The target is an archaeal formamidopyrimidine-DNA glycosylase catalytic domain-containing protein, possibly just one domain of it: MPLGDPSGGSFEYTVEGLPESLAGAFIPVRDTGSSSRFYNRVLKMDLVSDDGETAVVGRKGFYLVLRKSQIFGVDTGIILGVDNPYDLHRRFIDEGVVFVRDPLRGPIGVYTSFRDEDGNVLHAVDRRAMGQRVDPPGTETDH

Our starting binder is an antibody Fv: VH: EVQLVESGGGLVQPGGSLRLSCAASGYTFTSYDIHWVRQAPGKGLEWVGYNYAGDDYTNYNEKFKGRFTISSDKSKNTAYLQMNSLRAEDTAVYYCSRERYPTGFDYWGQGTLVTVSS VL: DIQMTQSPSSLSASVGDRVTITCRASQAISKALAWYQQKPGKAPKLLIYSASNLHTGVPSRFSGSGSGTDFTLTISSLQPEDFATYYCQEDYGTPLTFGQGTKVEIK

Here is the predicted structure of the unmutated complex.
Amino acid sequence: MPLGDPSGGSFEYTVEGLPESLAGAFIPVRDTGSSSRFYNRVLKMDLVSDDGETAVVGRKGFYLVLRKSQIFGVDTGIILGVDNPYDLHRRFIDEGVVFVRDPLRGPIGVYTSFRDEDGNVLHAVDRRAMGQRVDPPGTETDH
Amino acid sequence: EVQLVESGGGLVQPGGSLRLSCAASGYTFTSYDIHWVRQAPGKGLEWVGYNYAGDDYTNYNEKFKGRFTISSDKSKNTAYLQMNSLRAEDTAVYYCSRERYPTGFDYWGQGTLVTVSS
Amino acid sequence: DIQMTQSPSSLSASVGDRVTITCRASQAISKALAWYQQKPGKAPKLLIYSASNLHTGVPSRFSGSGSGTDFTLTISSLQPEDFATYYCQEDYGTPLTFGQGTKVEIK
Repeated sequence: MPLGDPSGGSFEYTVEGLPESLAGAFIPVRDTGSSSRFYNRVLKMDLVSDDGETAVVGRKGFYLVLRKSQIFGVDTGIILGVDNPYDLHRRFIDEGVVFVRDPLRGPIGVYTSFRDEDGNVLHAVDRRAMGQRVDPPGTETDH
Repeated sequence: EVQLVESGGGLVQPGGSLRLSCAASGYTFTSYDIHWVRQAPGKGLEWVGYNYAGDDYTNYNEKFKGRFTISSDKSKNTAYLQMNSLRAEDTAVYYCSRERYPTGFDYWGQGTLVTVSS
Repeated sequence: DIQMTQSPSSLSASVGDRVTITCRASQAISKALAWYQQKPGKAPKLLIYSASNLHTGVPSRFSGSGSGTDFTLTISSLQPEDFATYYCQEDYGTPLTFGQGTKVEIK
């Protein structure tokens, strides 16, 4: 039996307990209803659940957890991969989104930074610039 | 000038299917969301769902999910509403409209009538 | 789902009258509310978005107010072309929902 929480659930013990993916991120918000509307309408994220204290929104296999908080308007550090940061910028400007960085080339590629309605900062990068194929260690030309 | 034109309505038997089209012109199709709204004869307005053509994102009124499918083809500036397993209560005029959130539905087509009757 | 209730369901008025239509949401929706006008056989027309913002080209006799759950559309001096059905619509939840409509008829 797993150590830790015998009443919290049923787990099979394995030796692999390391992270397998980046599942999501928390975002502090004033109001989960208003915030989930923004993430749906602007970022095209589906509402998964909302209990008034926490809302989960998702898109294409990733999730954001909107958590009601008295402290918000933070740089979330979230970097969204997009096909074209310039097109995203144009669309979001037309929708009234506030940008704190226009699309420009930077260390991770062309990226831009914008605020949600609570002032939290998110970033969007050309997704082709972030992903590089990496050969496995110990192989020269594995194909 | 902005135009939205619905087509594909008609008479269909219960259990049948229809595909409605919404041809858009006069603006950049991927800059606006397309909403489908229906109105039964003598009744009010009911939202069906919306589509964003940039990556064919769609959001549904849960009432129609499973029977209705919304999609778009940005190369043709056209949104679609596929309606399956139609029932008599689906008889309505079906409108498409565009929106740049949050400014409301500023242009509408004239609607296409769907009649479900045996 | 958010229920939108309009009052009255119909009214009769004369040209020049001040007309007030109300819309109440079943939960707070901030200012996420639009108003539409519909004439028989025609598609709806946007009047007001975000509770109080007048859509481009809409006459200034139309105005909207409210926040939270209670919203009002006012026509300050009714004109012959204003006889129509009016709908409110919330833009807060999913699904988006409309009020049942208010028919404004000539007296």

The site centres on a helix bearing Arg37, Asn40 and Arg41. Around it lie Lys44 and Glu117 in loops, Asp46 and Arg59 in strands, and another helical stretch from Arg90 to Glu95. Binder residues are marked HC or LC, for heavy or light chain, and numbered sequentially along each; unmarked residues are the target's. Every structure and binding effect here is computed, not measured.

We begin with HC threonine 30 to glutamate, glutamate 99 to arginine and tyrosine 101 to aspartate. Given these substitutions, the model expects greatly diminished binding. Originally, the HC Thr30 backbone hydrogen-bonds to Arg91, HC Glu99 forms a salt bridge with Arg41, and HC Tyr101 lies against Arg37, Arg41 and Val42. The variant cannot be placed reliably. Putting arginine opposite Arg41 may hurt, but we cannot separate the effects.

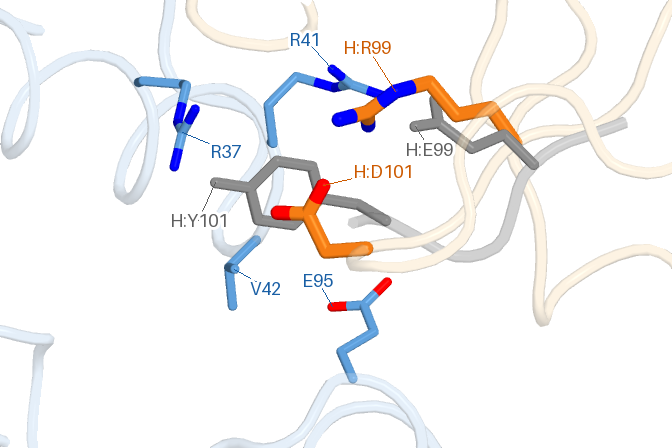
HC tyrosine 101 to aspartate and glutamate 99 to arginine, overlaid on the earlier pose near Arg37 and Arg41, with old side chains gray, new ones orange and target residues blue. Here and below, any dashes link polar atoms that lie close in one sampled model; the discussion ignores those that don't recur across predictions.

Following HC aspartate 33 to asparagine, HC isoleucine 34 to methionine and LC serine 30 to proline, predicted binding is enhanced. In CDR-H1, HC Asn33 trades salt bridges with Lys44 and Arg91 for a hydrogen bond to Lys44. HC Met34 makes no lasting contact, and LC Pro30 grazes Ser34. Meanwhile HC Tyr52 gains a hydrogen bond to Arg91, and HC Tyr101 switches its own from Arg37 to Glu117. No single substitution can claim the credit, and all three enter the current lead.

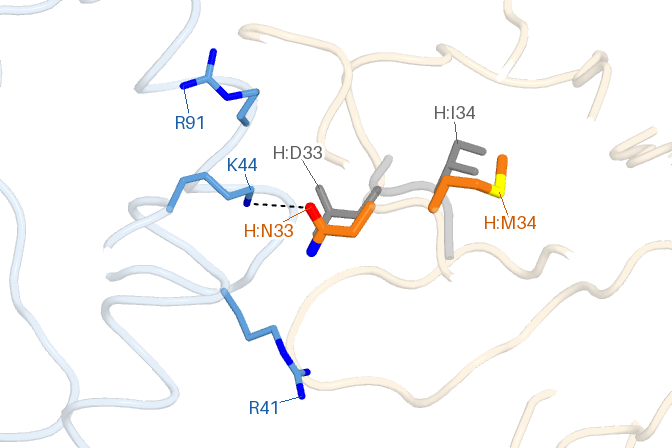
HC aspartate 33 to asparagine and isoleucine 34 to methionine, with Arg41, Lys44 and Arg91.

If HC tyrosine 57 to tryptophan is introduced, binding is predicted to weaken sharply. This CDR-H2 tyrosine hydrogen-bonds to Asn40 and Asp46 while resting against Lys44. Tryptophan, bulkier and lacking the hydroxyl, probably cannot do both, and no dependable pose emerges.

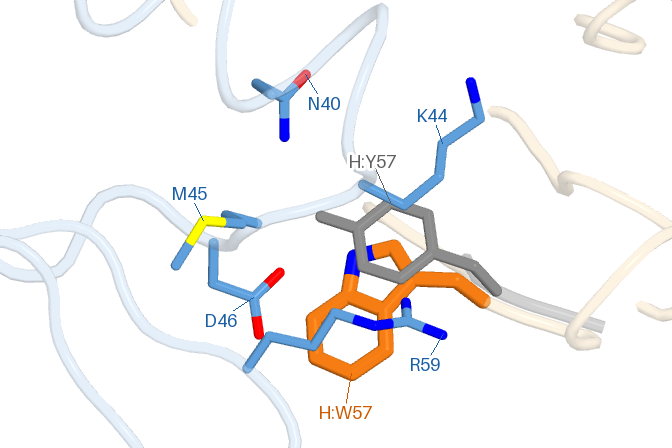
HC tyrosine 57 to tryptophan, overlaid on the earlier pose near Asn40, Lys44 and Asp46.

Given HC tyrosine 101 to valine, the model expects much poorer binding. In the current lead, this CDR-H3 ring nestles among Arg37, Phe38, Arg41 and Val42 and hydrogen-bonds to Glu117. Valine is presumably too short to fill that space, and the variant's position is uncertain.

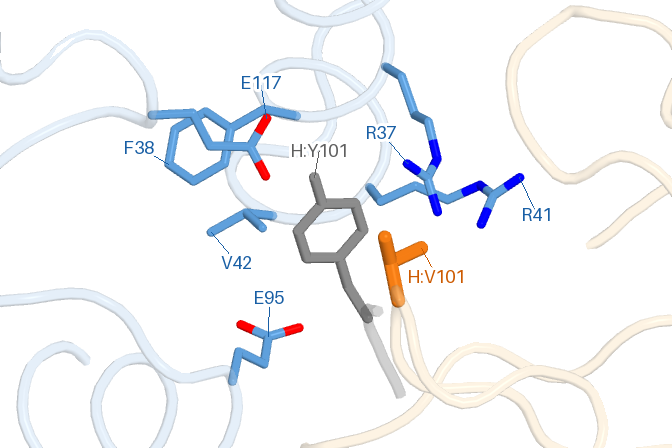
HC tyrosine 101 to valine, overlaid on the earlier pose near Phe38, Val42 and Glu117.

Following HC tyrosine 101 to threonine, predicted binding is again greatly reduced, with no trustworthy pose. Threonine offers a hydroxyl, but on a side chain that likely falls well short of Glu117.

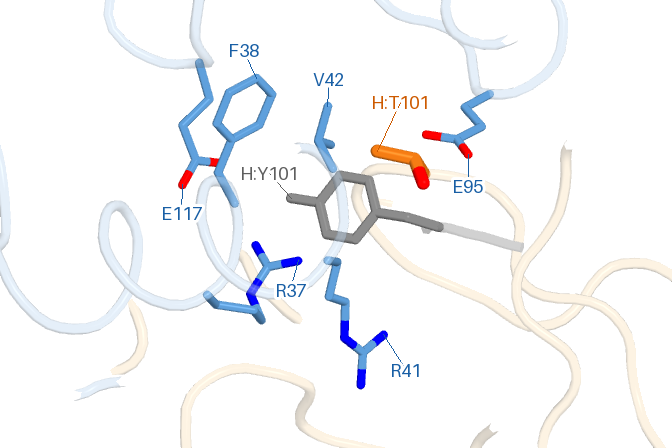
HC tyrosine 101 to threonine, with Arg37, Phe38 and Glu117.

If we combine HC tyrosine 52 to isoleucine, tyrosine 57 to tryptophan and proline 102 to leucine, binding is expected to weaken severely. Isoleucine cannot reproduce the hydrogen bond from HC Tyr52 to Arg91, while HC Pro102 only brushes Arg37 and Glu95. The complex is not modelled reliably. Since the tryptophan fares as poorly alone, we learn little about its companions.

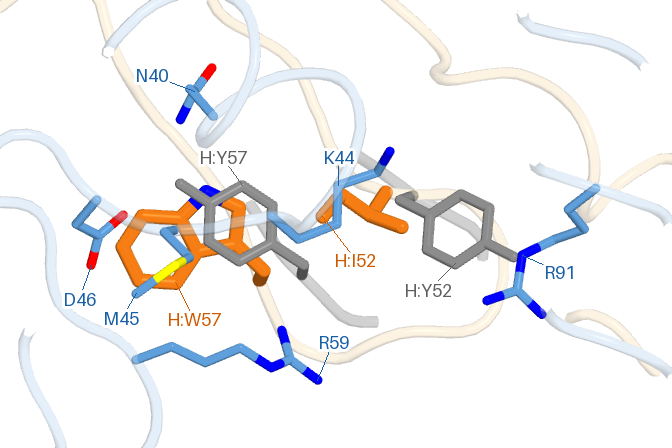
HC tyrosine 57 to tryptophan and tyrosine 52 to isoleucine, overlaid on the earlier pose near Lys44, Asp46 and Arg91.

Given HC tyrosine 101 to phenylalanine, the model expects strongly diminished binding. The ring still meets Arg37, Phe38, Arg41 and Val42, but contact with Glu117 is gone. Only the hydroxyl has been removed, which suggests that its hydrogen bond matters greatly.

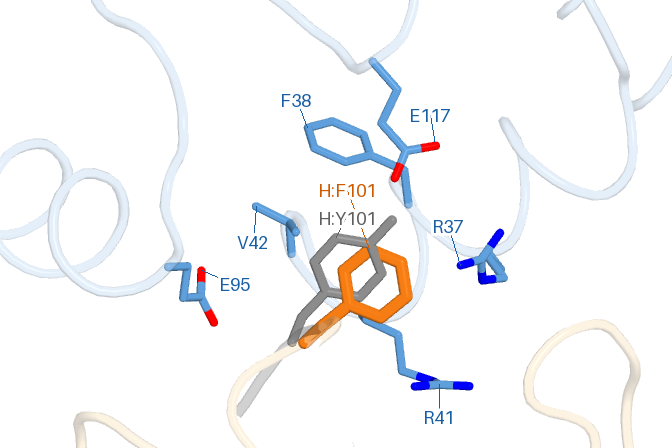
HC tyrosine 101 to phenylalanine, with Phe38, Arg41 and Glu117.

Following HC tyrosine 101 to arginine, computed binding falls steeply. Arginine forms a salt bridge with Glu117 and touches Phe38 and Glu95, but gives up the packing against Arg37, Arg41 and Val42. Taken together, these trials suggest the position needs both the ring and its polar tip.

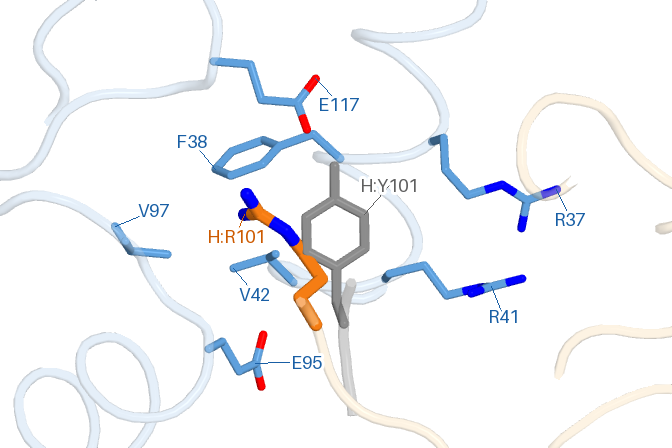
HC tyrosine 101 to arginine, with Phe38, Glu95 and Glu117.

If HC aspartate 55 to glutamate is introduced, binding is predicted to be far weaker. Either acid at this CDR-H2 position forms a salt bridge with Arg59, so the contacts do not explain the loss.

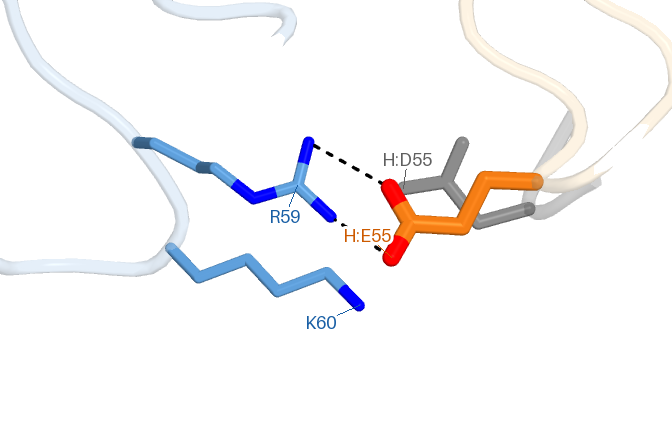
HC aspartate 55 to glutamate, with Arg59 and Lys60.

Given LC leucine 96 to aspartate, the model expects diminished binding. This CDR-L3 leucine only skims Arg41, whereas aspartate forms salt bridges with Arg37 and Arg41. Why no benefit? Perhaps shedding water from another acid, where HC Glu99 and LC Asp91 already serve Arg41, costs more than it returns.

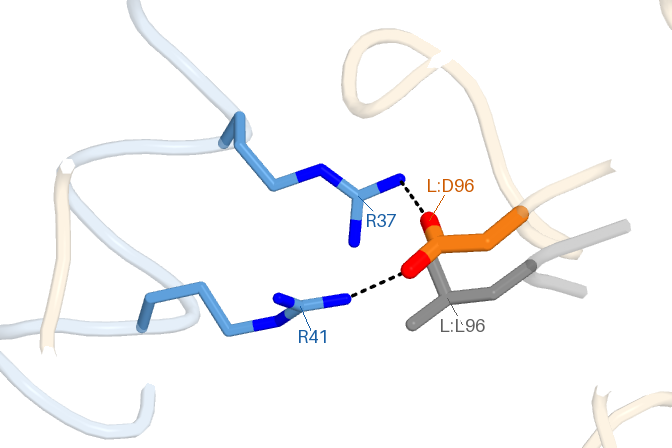
LC leucine 96 to aspartate, with Arg37 and Arg41.

Following HC aspartate 55 to glutamate, HC arginine 100 to lysine and LC lysine 31 to aspartate, predicted binding is reduced. HC Glu55 now reaches Lys60 as well as Arg59. HC Arg100 lies against Asp94 and Glu95, but its replacement hardly meets Asp94, and LC position 31 has no stable contact either way. The glutamate is a plausible culprit, although this loss is smaller than it causes alone.

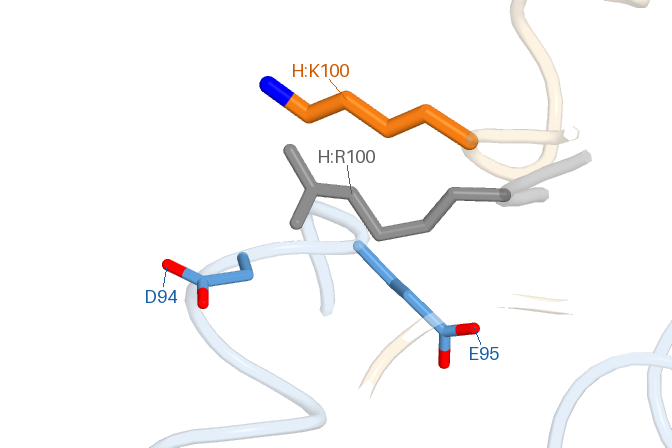
HC arginine 100 to lysine, with Asp94 and Glu95.

If HC tyrosine 57 to aspartate is introduced, binding is expected to weaken drastically. No convincing pose is found. Aspartate lacks the ring that covers Lys44, and would probably repel Asp46, to which tyrosine hydrogen-bonds.

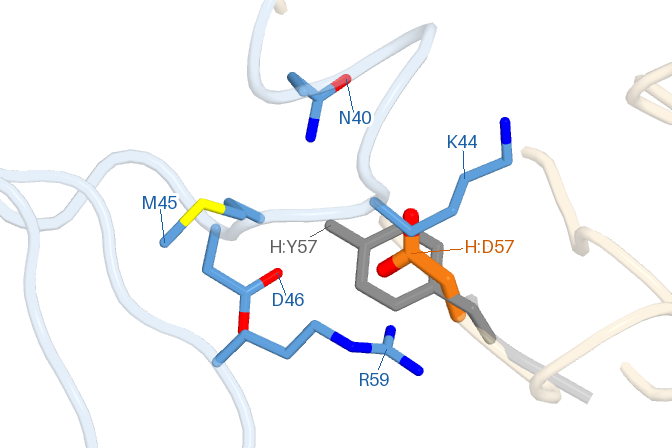
HC tyrosine 57 to aspartate, overlaid on the earlier pose near Asn40, Lys44 and Asp46.

Given HC threonine 103 to isoleucine, the model expects improved binding. Neither residue makes steady contact with the target. Elsewhere, HC Asn33 gains a hydrogen bond to the Arg41 backbone, and HC Arg100 loses its packing against Asp94 and Glu95. The effect seems indirect, perhaps through the shape of CDR-H3, and HC Ile103 joins the current lead.

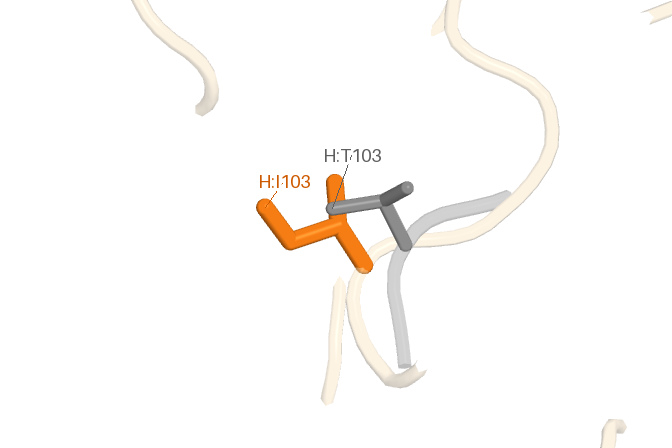
HC threonine 103 to isoleucine, with no target residue near enough to draw.

Following HC arginine 100 to lysine, LC glycine 93 to serine and LC proline 95 to lysine, predicted binding is enhanced. HC Lys100 gives up the arginine's hydrogen bond to the Asp94 backbone, and LC Lys95 has no lasting contact. LC Ser93, unlike the glycine, settles against Gly33 with a backbone-to-backbone hydrogen bond, and the HC Pro102 backbone gains one to Arg37. A closer fit along the helix may explain the gain, though no substitution is isolated. We carry all three forward.

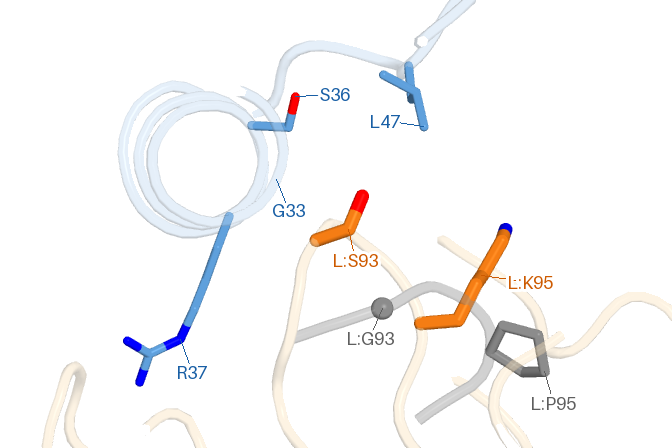
LC glycine 93 to serine and proline 95 to lysine, with Gly33, Ser36 and Arg37.

If HC tyrosine 57 to arginine is introduced, binding is predicted to weaken greatly. Arginine stays against Lys44 and forms a salt bridge with Asp46, but brings positive charge close to Arg59. Both this position and HC Tyr50 lose their hydrogen bonds to Asn40. As with tryptophan and aspartate, tyrosine's particular combination of shape and hydrogen bonding seems hard to replace.

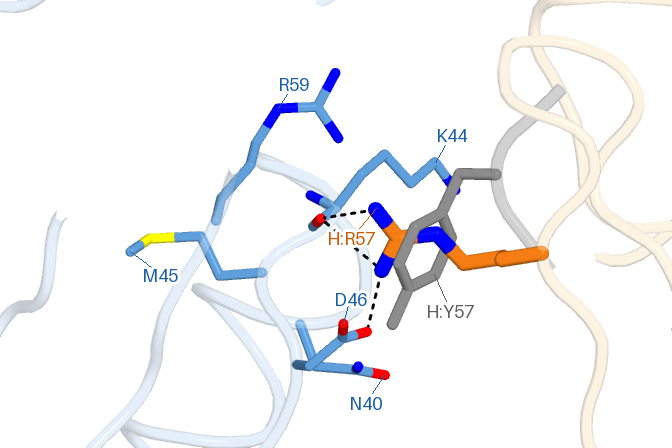
HC tyrosine 57 to arginine, with Asn40, Asp46 and Arg59.

Given LC aspartate 91 to glutamate, serine 93 to tyrosine and threonine 94 to alanine, the model expects much poorer binding. LC Glu91 keeps the salt bridge to Arg37 but loses that to Arg41. LC Tyr93 reaches Asp50 but forfeits the backbone bond to Gly33. LC Ala94 gains a backbone bond to Arg41 while abandoning Ser36 and Leu47. Any of these losses in CDR-L3 could contribute.

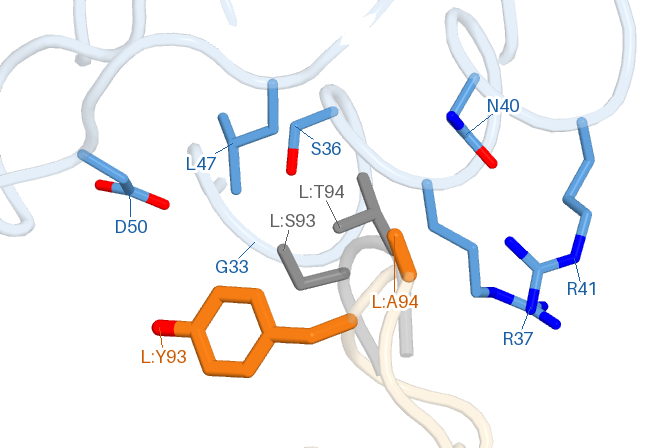
LC serine 93 to tyrosine and threonine 94 to alanine, with Gly33, Ser36 and Leu47.

Following HC serine 31 to glycine, predicted binding is essentially unaltered. A hydrogen bond to Arg90 gives way to a faint contact with Arg91, suggesting that this bond contributes little. The current lead keeps its serine.

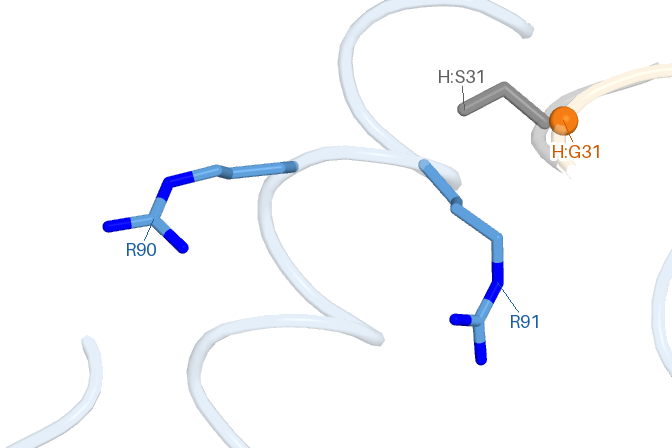
HC serine 31 to glycine, with Arg90 and Arg91.

The best design therefore carries HC Asn33, Met34, Lys100 and Ile103, with LC Pro30, Ser93 and Lys95. Its interface is modelled with confidence, and it is predicted to bind far better than the starting antibody.

Here is its sequence: VH: EVQLVESGGGLVQPGGSLRLSCAASGYTFTSYNMHWVRQAPGKGLEWVGYNYAGDDYTNYNEKFKGRFTISSDKSKNTAYLQMNSLRAEDTAVYYCSREKYPIGFDYWGQGTLVTVSS VL: DIQMTQSPSSLSASVGDRVTITCRASQAIPKALAWYQQKPGKAPKLLIYSASNLHTGVPSRFSGSGSGTDFTLTISSLQPEDFATYYCQEDYSTKLTFGQGTKVEIK

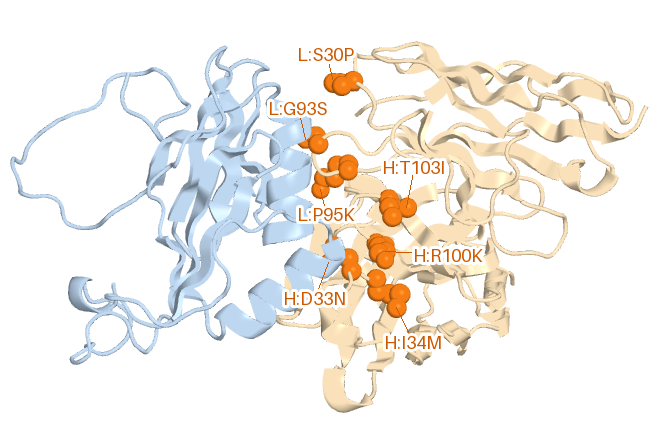
The whole final complex, with the target pale blue, the binder pale orange and side chains that differ from the start as orange spheres.

So what does this target want? Above all, the predictions favor tyrosine at HC 101, with its ring against the helix and its hydroxyl reaching Glu117, and at HC 57, spanning Asn40, Lys44 and Asp46. HC Tyr50, HC Tyr52 and LC Tyr92 add packing and hydrogen bonds, though none is tested alone.

Facing the arginines, the predictions favor keeping the existing acids: HC Asp55 for Arg59 and, on evidence from combined substitutions only, HC Glu99 for Arg41 and LC Asp91 for Arg37 and Arg41. The best design also places neutral asparagine at HC 33, small polar residues at LC 93 and 94 along the helix, and hydrophobic isoleucine at HC 103, away from the target.

They disfavor replacing either key tyrosine, even with another aromatic residue, lengthening HC Asp55, or adding an acid at LC 96. On this surface, a new salt bridge is no guarantee of better predicted binding.